# Fitting a nanobody to a bacterial DUSAM domain

How does a binder cover a surface where greasy side chains lie among charged ones? The largely helical site on our target, a bacterial DUSAM domain-containing protein, mixes leucines and methionines with arginines and carboxylates. Burying hydrocarbon pays, but burying a charge without a partner is costly.

The target sequence: MAESIDWDPVRELARRVEAGEALSLTAEVRALLLRSAREVGIPEEDAHAAVAGVATATALLHETRRRIRDGSQRLMRALTGARRLRDAGDAAGARALLEDVLAVEQVPLYREQAELALEDME

The starting nanobody: EVQLVESGGGLVQPGGSLTLSCAASGFTISRAIVAWYRQAPGKKRELVAGIFPFGDANYMDSVKGRFTISRDNAKNSVYLQMNSLRAEDTAVYYCATFGVRRSGSPSNSYFLLWGQGTLVTVSS

Here is the predicted structure of the unmutated complex.
């Protein structure tokens, strides 16, 4: 299934909550949290339980944001390092950096990018 | 045929601002990871900022809060807004893509397309 991922709403919601706004657990916010949690690899049962209360929904929001932020940083560093090692003639080292991403990454989109990078490593 | 066109470099005083532009041609930038790198004299080329197709951005620690990377898919472009510039920001800045696929660039997913770069000089 082709994804139409848009994490801007969850980023903005997290920013408002971090600035001190209380999370208002409307139907729209619940739907956003459930969708974004799925997109970052959080089990559906855990996400569903989390949106039942404000405190747990806030924790879900922060974990979702953490996975997006940390995963993007991890992947960007690995892509940069893999290019440097490949240019230096160390193809095995370049592959290892990308495989290290796959060993820990839970976000499906970031896993896919690492896999594409490995596939194109020639 | 496939190009990234960098612009916006120049001479600026400490504390000043510049906006660098990176316009893509020959491929669609909306699904690419795009990054700005810089290379100061005598230094390795280093990542400055990167942006993913879904708007999430990464920054090196020394530029956080001063630089902002953004994407305008309608203009097929990425920008680097540089504020509060310091002498140590002096470098040639390169725009690059990663994850670009086969249409228009069949074997370039690991080739960051390096133009000639755009020079940023921060001095009095």
């Amino acid at each position: 299934m082709a994804e139409s991922i848009d994490w801007d709403p969850v980023r903005e919601l997290a920013r408002r909550v971090e600035a001190g706004e209380a999370l208002s657990l409307t139907a729209e916010v619940r739907a956003l949290l459930l969708r974004s949690a799925r997109e970052v690899g959080i089990p559906e049962e855990d996400a569903h339980a989390a949106v039942a209360g404000v405190a747990t929904a806030t924790a879900l929001l922060h974990e979702t944001r953490r996975r997006i932020r940390d995963g993007s940083q991890r992947l960007m560093r690995a892509l940069t390092g893999a290019r440097r090692l490949r240019d230096a003639g160390d193809a095995a080292g370049a592959r290892a950096l990308l495989e290290d991403v796959l060993a820990v990454e839970q976000v499906p989109l970031y896993r896919e990018q690492a896999e594409l990078a490995l596939e194109d490593m020639e | 045929e496939v190009q990234l066109v960098e612009s916006g470099g120049g001479l600026v005083q400490p504390g000043g601002s510049l906006t660098l532009s990176c316009a893509a041609s020959g491929f669609t930038i909306s699904r690419a990871i795009v990054a700005w790198y810089r290379q100061a004299p005598g230094k390795k080329r280093e990542l400055v900022a990167g942006i993913f197709p879904f708007g999430d951005a990464n920054y090196m620690d020394s530029v956080k809060g001063r630089f902002t990377i953004s994407r305008d898919n309608a203009k097929n472009s990425v920008y680097l807004q540089m504020n509060s510039l310091r002498a140590e920001d002096t470098a040639v800045y390169y725009c690059a893509t990663f994850g670009v696929r086969r249409s228009g660039s069949p074997s370039n997913s690991y080739f960051l397309l390096w133009g000639q770069g755009t020079l940023v000089t921060v001095s009095s």

Every structure and outcome here comes from computer prediction, and none from measurement. Residues are numbered sequentially along each chain, not by an antibody scheme. Substitutions are always in the binder, whose binding loops are CDR1, CDR2 and CDR3.

## 1. Positions 54 and 102

We change phenylalanine 54 to glycine and arginine 102 to alanine. Phe54, in CDR2, lies against target Ile5, Trp7 and Leu109, its backbone bonded to Arg11; Arg102, in CDR3, has no lasting contact. Is this predicted to improve on the start?

Yes, and it becomes the current lead. Gly54 forms a backbone-to-backbone hydrogen bond with target Trp7. Removing the ring may let the main chains approach, though the two substitutions cannot be judged separately.

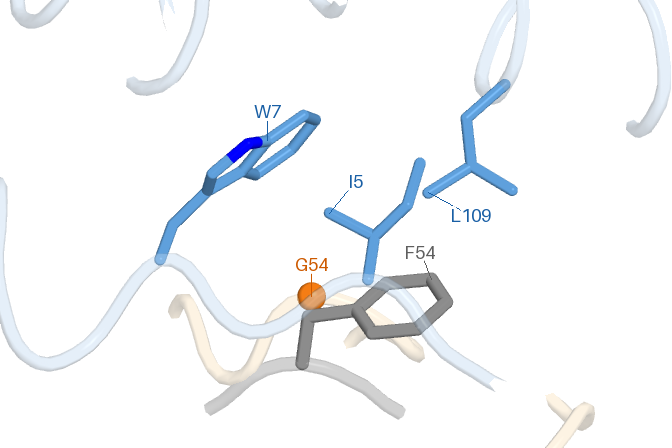
Phenylalanine 54 to glycine, old in gray and new in orange, with target Ile5, Trp7 and Leu109 in blue. Only one of the repeated predictions is pictured each time, with dashes for its possible hydrogen bonds; the text goes by what most predictions agree on, which may be fewer bonds.

## 2. Positions 34, 52 and 106

Next come valine 34 to methionine, phenylalanine 52 to leucine and proline 106 to serine. Only Phe52, in CDR2, steadily touches the target, at Ser72, Leu75, Met76 and Tyr110. Is predicted binding increased, decreased or unchanged?

Increased, so all three carry forward. Leu52 keeps those partners except Met76, and binder Arg31 gains a salt bridge to target Glu112. Perhaps the smaller hydrophobic residue lets neighboring loops settle.

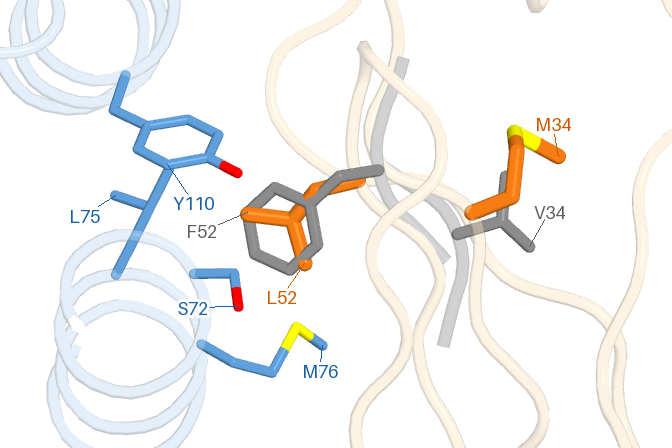
Phenylalanine 52 to leucine and valine 34 to methionine, with target Ser72, Leu75, Met76 and Tyr110.

## 3. Positions 33 and 35

In CDR1, take isoleucine 33 to valine and alanine 35 to arginine. Ile33 rests on target Leu75 and Gln113; Ala35 has no steady partner. Does the design gain or lose predicted affinity?

It loses heavily, and the current lead stands. No reliable binding arrangement emerges, so contacts cannot explain why. A long, charged arginine may simply find no room.

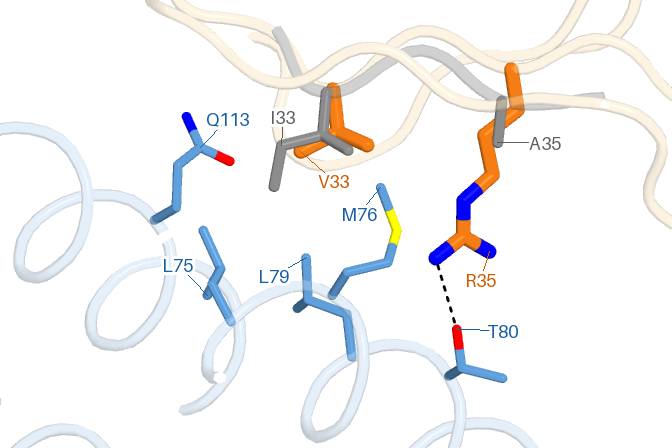
Isoleucine 33 to valine and alanine 35 to arginine, near target Leu75, Met76, Leu79 and Gln113.

## 4. Positions 54, 98 and 111

Consider glycine 54 to leucine, phenylalanine 98 to tryptophan and phenylalanine 111 to valine. Gly54 bonds to target Trp7. In CDR3, Phe98 meets target Leu79, while Phe111 nestles among target Ala82, Arg83, Arg86, Ala117, Asp120 and Met121. Should we expect an improvement?

No, the prediction is a large step backward, with no dependable placement, and we discard it. Crowding at 54 or 98, or lost packing at 111, could each be responsible.

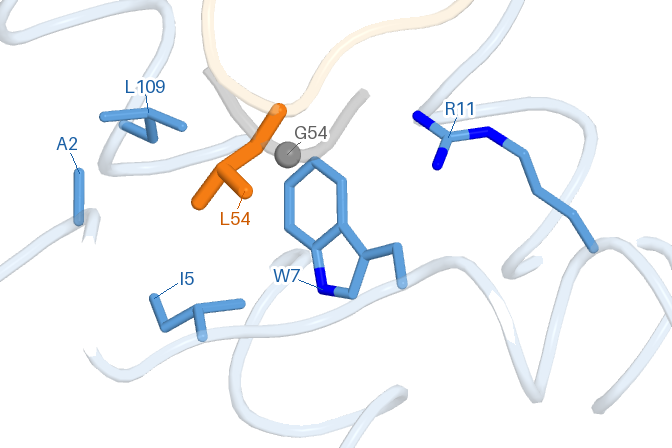
Glycine 54 to leucine, near target Ile5, Trp7, Arg11 and Leu109.

## 5. Positions 52 and 54

Now change leucine 52 to isoleucine and glycine 54 to valine. Leu52 touches target Ser72, Leu75 and Tyr110, and Gly54 pairs with Trp7. Does computed binding rise, fall or hold?

It falls sharply, and neither is kept. Ile52 adds target Met76, and Val54 recovers the contacts of the original phenylalanine, but the Trp7 backbone bond and binder Arg31's salt bridge disappear. The extra packing apparently cannot compensate.

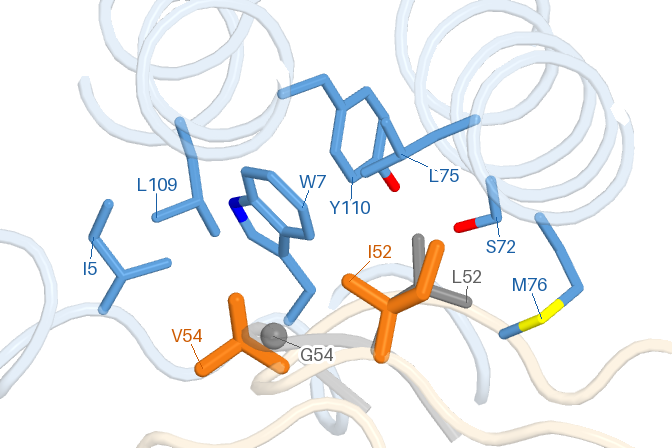
Leucine 52 to isoleucine and glycine 54 to valine, with target Trp7, Leu75, Met76 and Tyr110.

## 6. Positions 29 and 57

Here we have isoleucine 29 to phenylalanine in CDR1 and alanine 57 to threonine in CDR2. Neither old residue steadily contacts the target. Is modelled affinity gained or lost?

It is gained, making this the current lead. The new residues also lack steady contacts, but binder Leu47 reaches target Thr80, and binder Ser109 hydrogen-bonds to target Glu119. An indirect effect on loop shape is plausible.

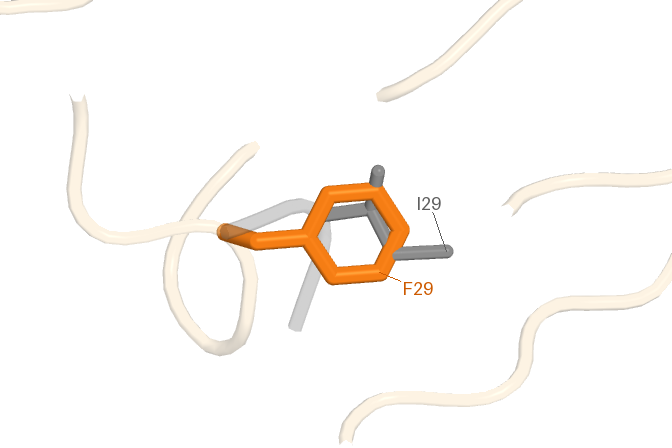
Isoleucine 29 to phenylalanine, with no target residue near enough to draw.

## 7. Positions 33 and 54

Try isoleucine 33 to aspartate and glycine 54 to serine. Ile33 leans on target Leu75 and Gln113, while Gly54 holds the Trp7 backbone. Is this predicted to beat the current lead?

No, it is far worse and is dropped. The binder cannot be placed with confidence. A carboxylate against leucine is probably costly, and serine may also disturb the backbone pairing.

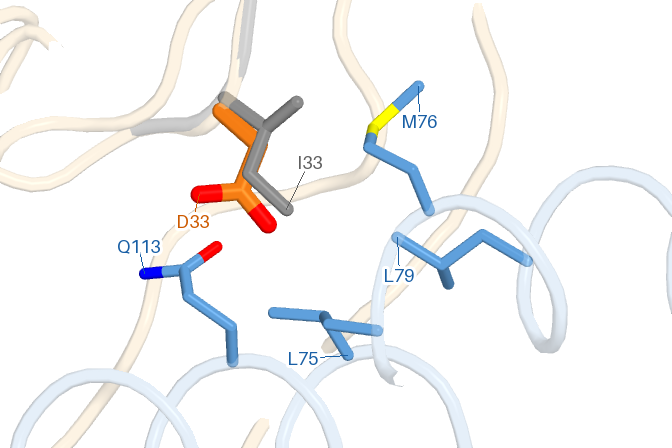
Isoleucine 33 to aspartate, laid onto the earlier design's pose, with target Leu75, Met76, Leu79 and Gln113.

## 8. Positions 101 and 110

In CDR3, change arginine 101 to tyrosine and tyrosine 110 to phenylalanine. Arg101 lies on target Leu116 and forms a salt bridge with Glu119; binder Tyr110 only grazes target Asp120. How would you classify the effect on binding?

It is a predicted decrease, so neither stays. Phe110 packs against target Leu79, Leu116, Ala117 and Asp120, while Tyr101 keeps Leu116 but loses the salt bridge. That charge pair may matter more than the added packing.

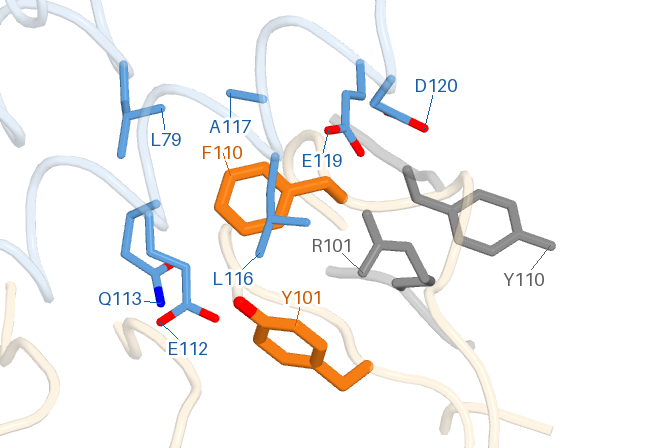
Tyrosine 110 to phenylalanine and arginine 101 to tyrosine, with target Leu116, Glu119 and Asp120.

## 9. Positions 52 and 98

Suppose we change leucine 52 to glutamine and phenylalanine 98 to arginine. In the current lead, Leu52 covers target Ser72, Leu75, Met76 and Tyr110, and Phe98 covers Leu79. Does expected affinity grow or shrink?

It shrinks greatly, leaving no trustworthy model of the complex, and we keep the current lead. Both substitutions likely bring water-loving groups against hydrocarbon that cannot satisfy them.

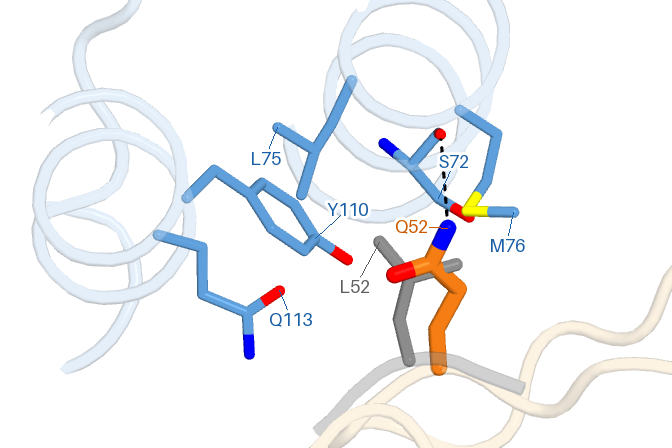
Leucine 52 to glutamine, with target Ser72, Leu75, Met76 and Tyr110.

## 10. Positions 52, 53 and 54

Take leucine 52 to tyrosine, proline 53 to tryptophan and glycine 54 to tryptophan. Leu52 occupies the patch around target Leu75, Pro53 touches target Leu109 and Gln113, and Gly54 bonds to Trp7. Is an improvement predicted?

No, a large setback, which we leave behind. Trp54 spreads over target Ile5, Trp7, Leu109, Tyr110 and Gln113, but the binder shifts, losing the Trp7 backbone bond and its Arg31 salt bridge. The rings seem too bulky for the earlier fit.

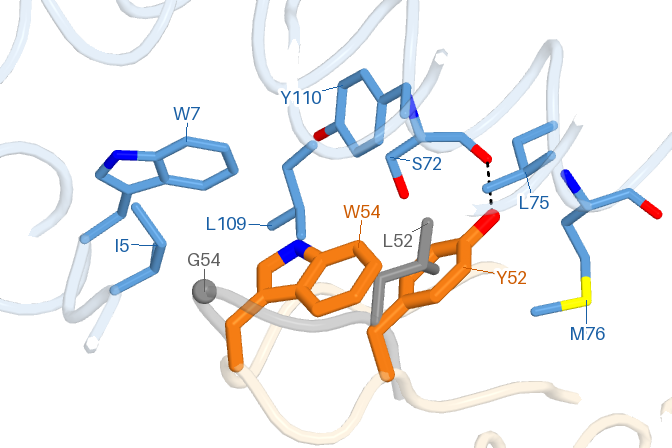
Glycine 54 to tryptophan and leucine 52 to tyrosine, with target Ile5, Trp7, Leu75 and Met76.

## 11. Positions 50 and 52

Still in CDR2, change glycine 50 to arginine and leucine 52 to aspartate. Gly50 just brushes target Met76, part of the patch beneath Leu52. Is predicted binding stronger, weaker or the same?

Much weaker, so the current lead remains. The binder moves, with Arg50 against target Met76 and Asp52 contacting only Ser72, to which it hydrogen-bonds. Giving up hydrophobic contact at 52 probably contributes.

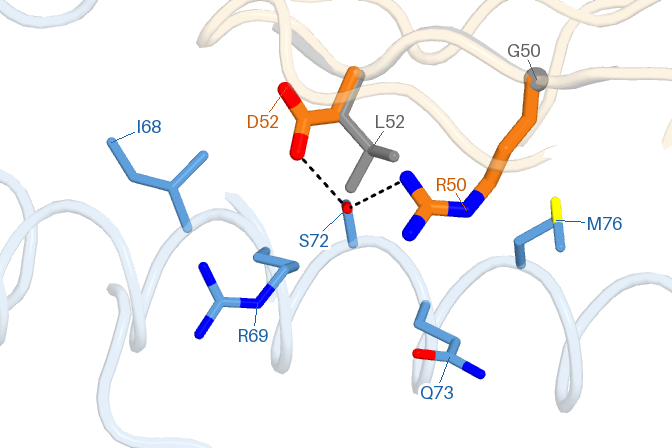
Leucine 52 to aspartate and glycine 50 to arginine, the old binder laid onto the new pose, with target Ser72, Gln73 and Met76.

## 12. Positions 58 and 99

Next are asparagine 58 to histidine in CDR2 and glycine 99 to asparagine in CDR3. Asn58 touches target Met76; Gly99 skims target Gln113, Leu116 and Ala117. Does the design gain or lose affinity?

Neither; predicted affinity is about unchanged, and it is not adopted. His58 keeps Met76, and Asn99 hydrogen-bonds to Gln113, but binder Pro53 loses its contact there. Gains and losses may cancel.

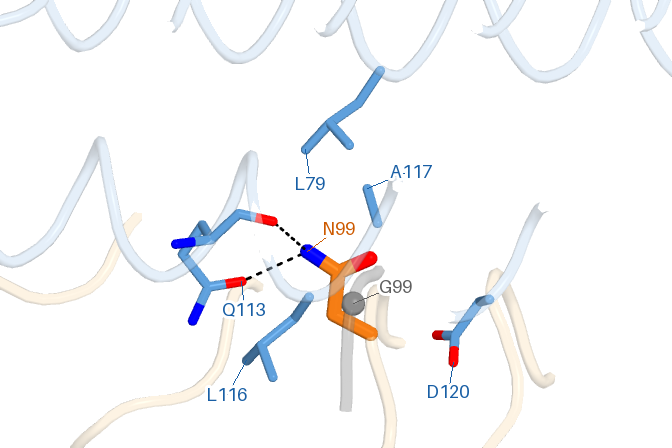
Glycine 99 to asparagine, with target Gln113, Leu116 and Ala117.

## 13. Positions 30 and 52

Consider serine 30 to glycine and leucine 52 to histidine. Ser30, in CDR1, scarcely reaches target Ser4; Leu52 sits on target Ser72, Leu75, Met76 and Tyr110. Do you expect an improvement?

The prediction is a step backward, and neither carries forward. Gly30 gains a backbone bond to target Ile5. His52 bonds to the Ser72 backbone but lets go of Leu75 and Tyr110, suggesting again that this patch prefers hydrocarbon.

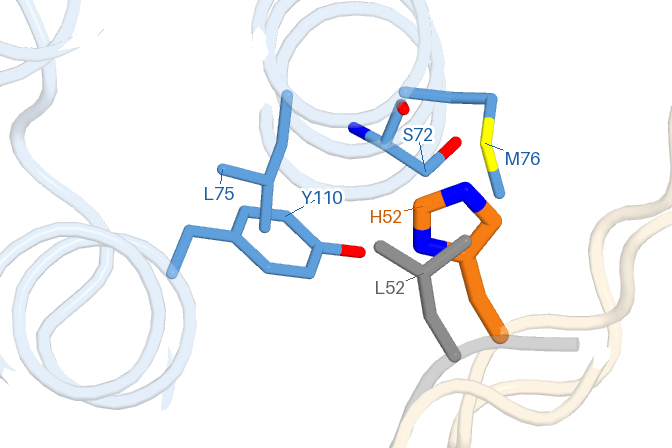
Leucine 52 to histidine, with target Ser72, Leu75, Met76 and Tyr110.

## 14. Positions 30 and 109

Now try serine 30 to lysine and serine 109 to threonine. Ser30 grazes target Ser4, and Ser109, in CDR3, hydrogen-bonds to target Glu119. Is computed binding increased, decreased or unchanged?

Essentially unchanged, so the serines stay. Lys30 rests against Ser4, while Thr109 preserves the hydrogen bond and adds target Leu116. Keeping the hydroxyl may explain the tolerance.

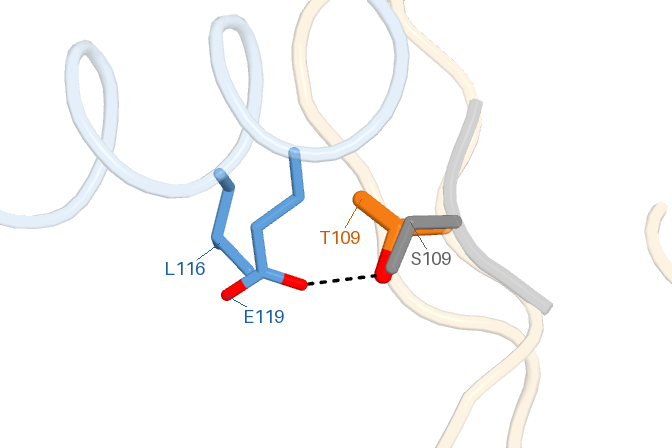
Serine 109 to threonine, with target Leu116 and Glu119.

## 15. Positions 58, 108 and 110

We change asparagine 58 to histidine, asparagine 108 to serine and tyrosine 110 to glutamate. Asn58 meets target Met76, Asn108 in CDR3 has no steady partner, and binder Tyr110 hardly reaches target Asp120. Is predicted affinity won or lost?

Neither, and the current lead holds. His58 adds a hydrogen bond to target Ser72, possibly offset by packing lost elsewhere. Ser108 and Glu110 engage the target little or not at all, which may be why they are tolerated.

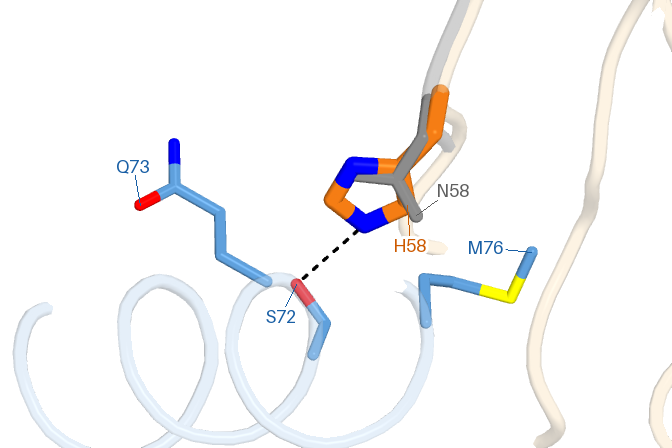
Asparagine 58 to histidine, with target Ser72, Gln73 and Met76.

## 16. Positions 99, 108 and 112

Within CDR3, take glycine 99 to asparagine, asparagine 108 to serine and leucine 112 to valine. Gly99 skims the target helix around Leu116, Asn108 makes no lasting contact, and Leu112 lies against target Arg83. Is this a predicted improvement?

No, it is roughly equal and is not kept. Val112 retains Arg83, and Asn99 again bonds to target Gln113, while binder Ile33 loses target Leu75. This looks like another even trade.

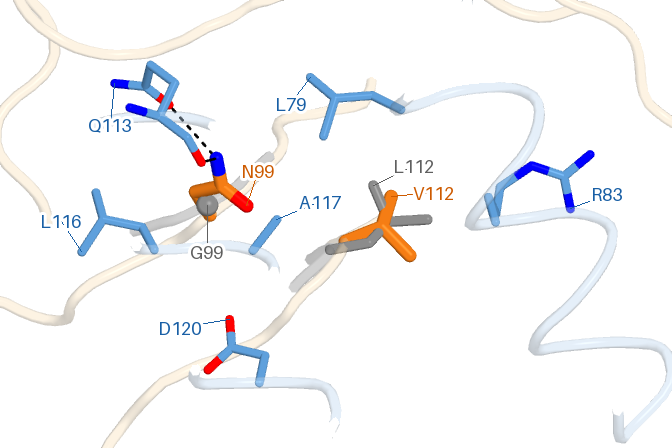
Glycine 99 to asparagine and leucine 112 to valine, with target Arg83, Gln113, Leu116 and Ala117.

## 17. Positions 101, 111 and 112

Change arginine 101 to lysine, phenylalanine 111 to arginine and leucine 112 to tyrosine. Arg101 pairs with target Glu119, Phe111 fills the space between target Ala82, Arg86, Met121 and their neighbors, and Leu112 touches target Arg83. Does modelled binding rise, fall or hold?

It falls, and the design is set aside. Tyr112 keeps Arg83, but Lys101 lacks the salt bridge, and Arg111 surrenders most of the ring's packing while approaching the positive Arg86. Repulsion and lost contacts probably both contribute.

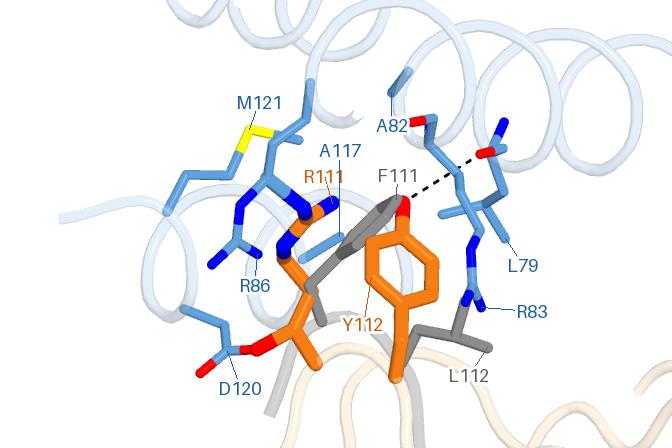
Phenylalanine 111 to arginine and leucine 112 to tyrosine, with target Arg83, Arg86, Asp120 and Met121.

## What does this target want?

The best overall is design 6, which also carries the substitutions of designs 1 and 2. It is predicted to bind far better than the start, with a confidently modelled interface.

Its sequence: EVQLVESGGGLVQPGGSLTLSCAASGFTFSRAIMAWYRQAPGKKRELVAGILPGGDTNYMDSVKGRFTISRDNAKNSVYLQMNSLRAEDTAVYYCATFGVRASGSSSNSYFLLWGQGTLVTVSS

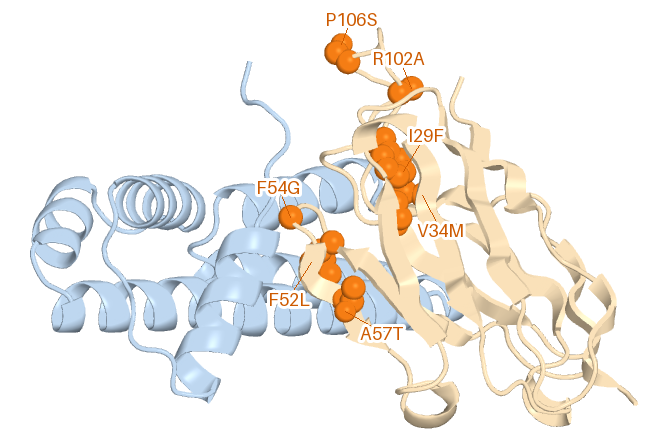
The final complex, target in pale blue and binder in pale orange, with side chains that differ from the start as orange spheres.

The predictions favor a compact CDR2, with leucine at 52 on target Leu75, Met76 and Tyr110, and glycine at 54 against the Trp7 backbone. They also favor keeping the binder's hydrophobic Ile33, Phe98 and Phe111, which meet target Leu75, Leu79 and the hollow near Met121 respectively.

Around this packing, charges find partners: binder Arg31 with target Glu112, binder Asp56 with target Arg11 and Arg65, and binder Arg101 with target Glu119, although positions 31 and 56 are never varied. Binder positions 30, 58, 99, 108, 109, 110 and 112 accept some change without predicted gain.

Since substitutions always come in groups, each preference is an inference. The predictions argue against polar or charged groups on the hydrophobic patches, bulk at 54, and positive charge beside target Arg86. They also discourage adding contacts at the price of the Trp7 backbone bond or an established salt bridge.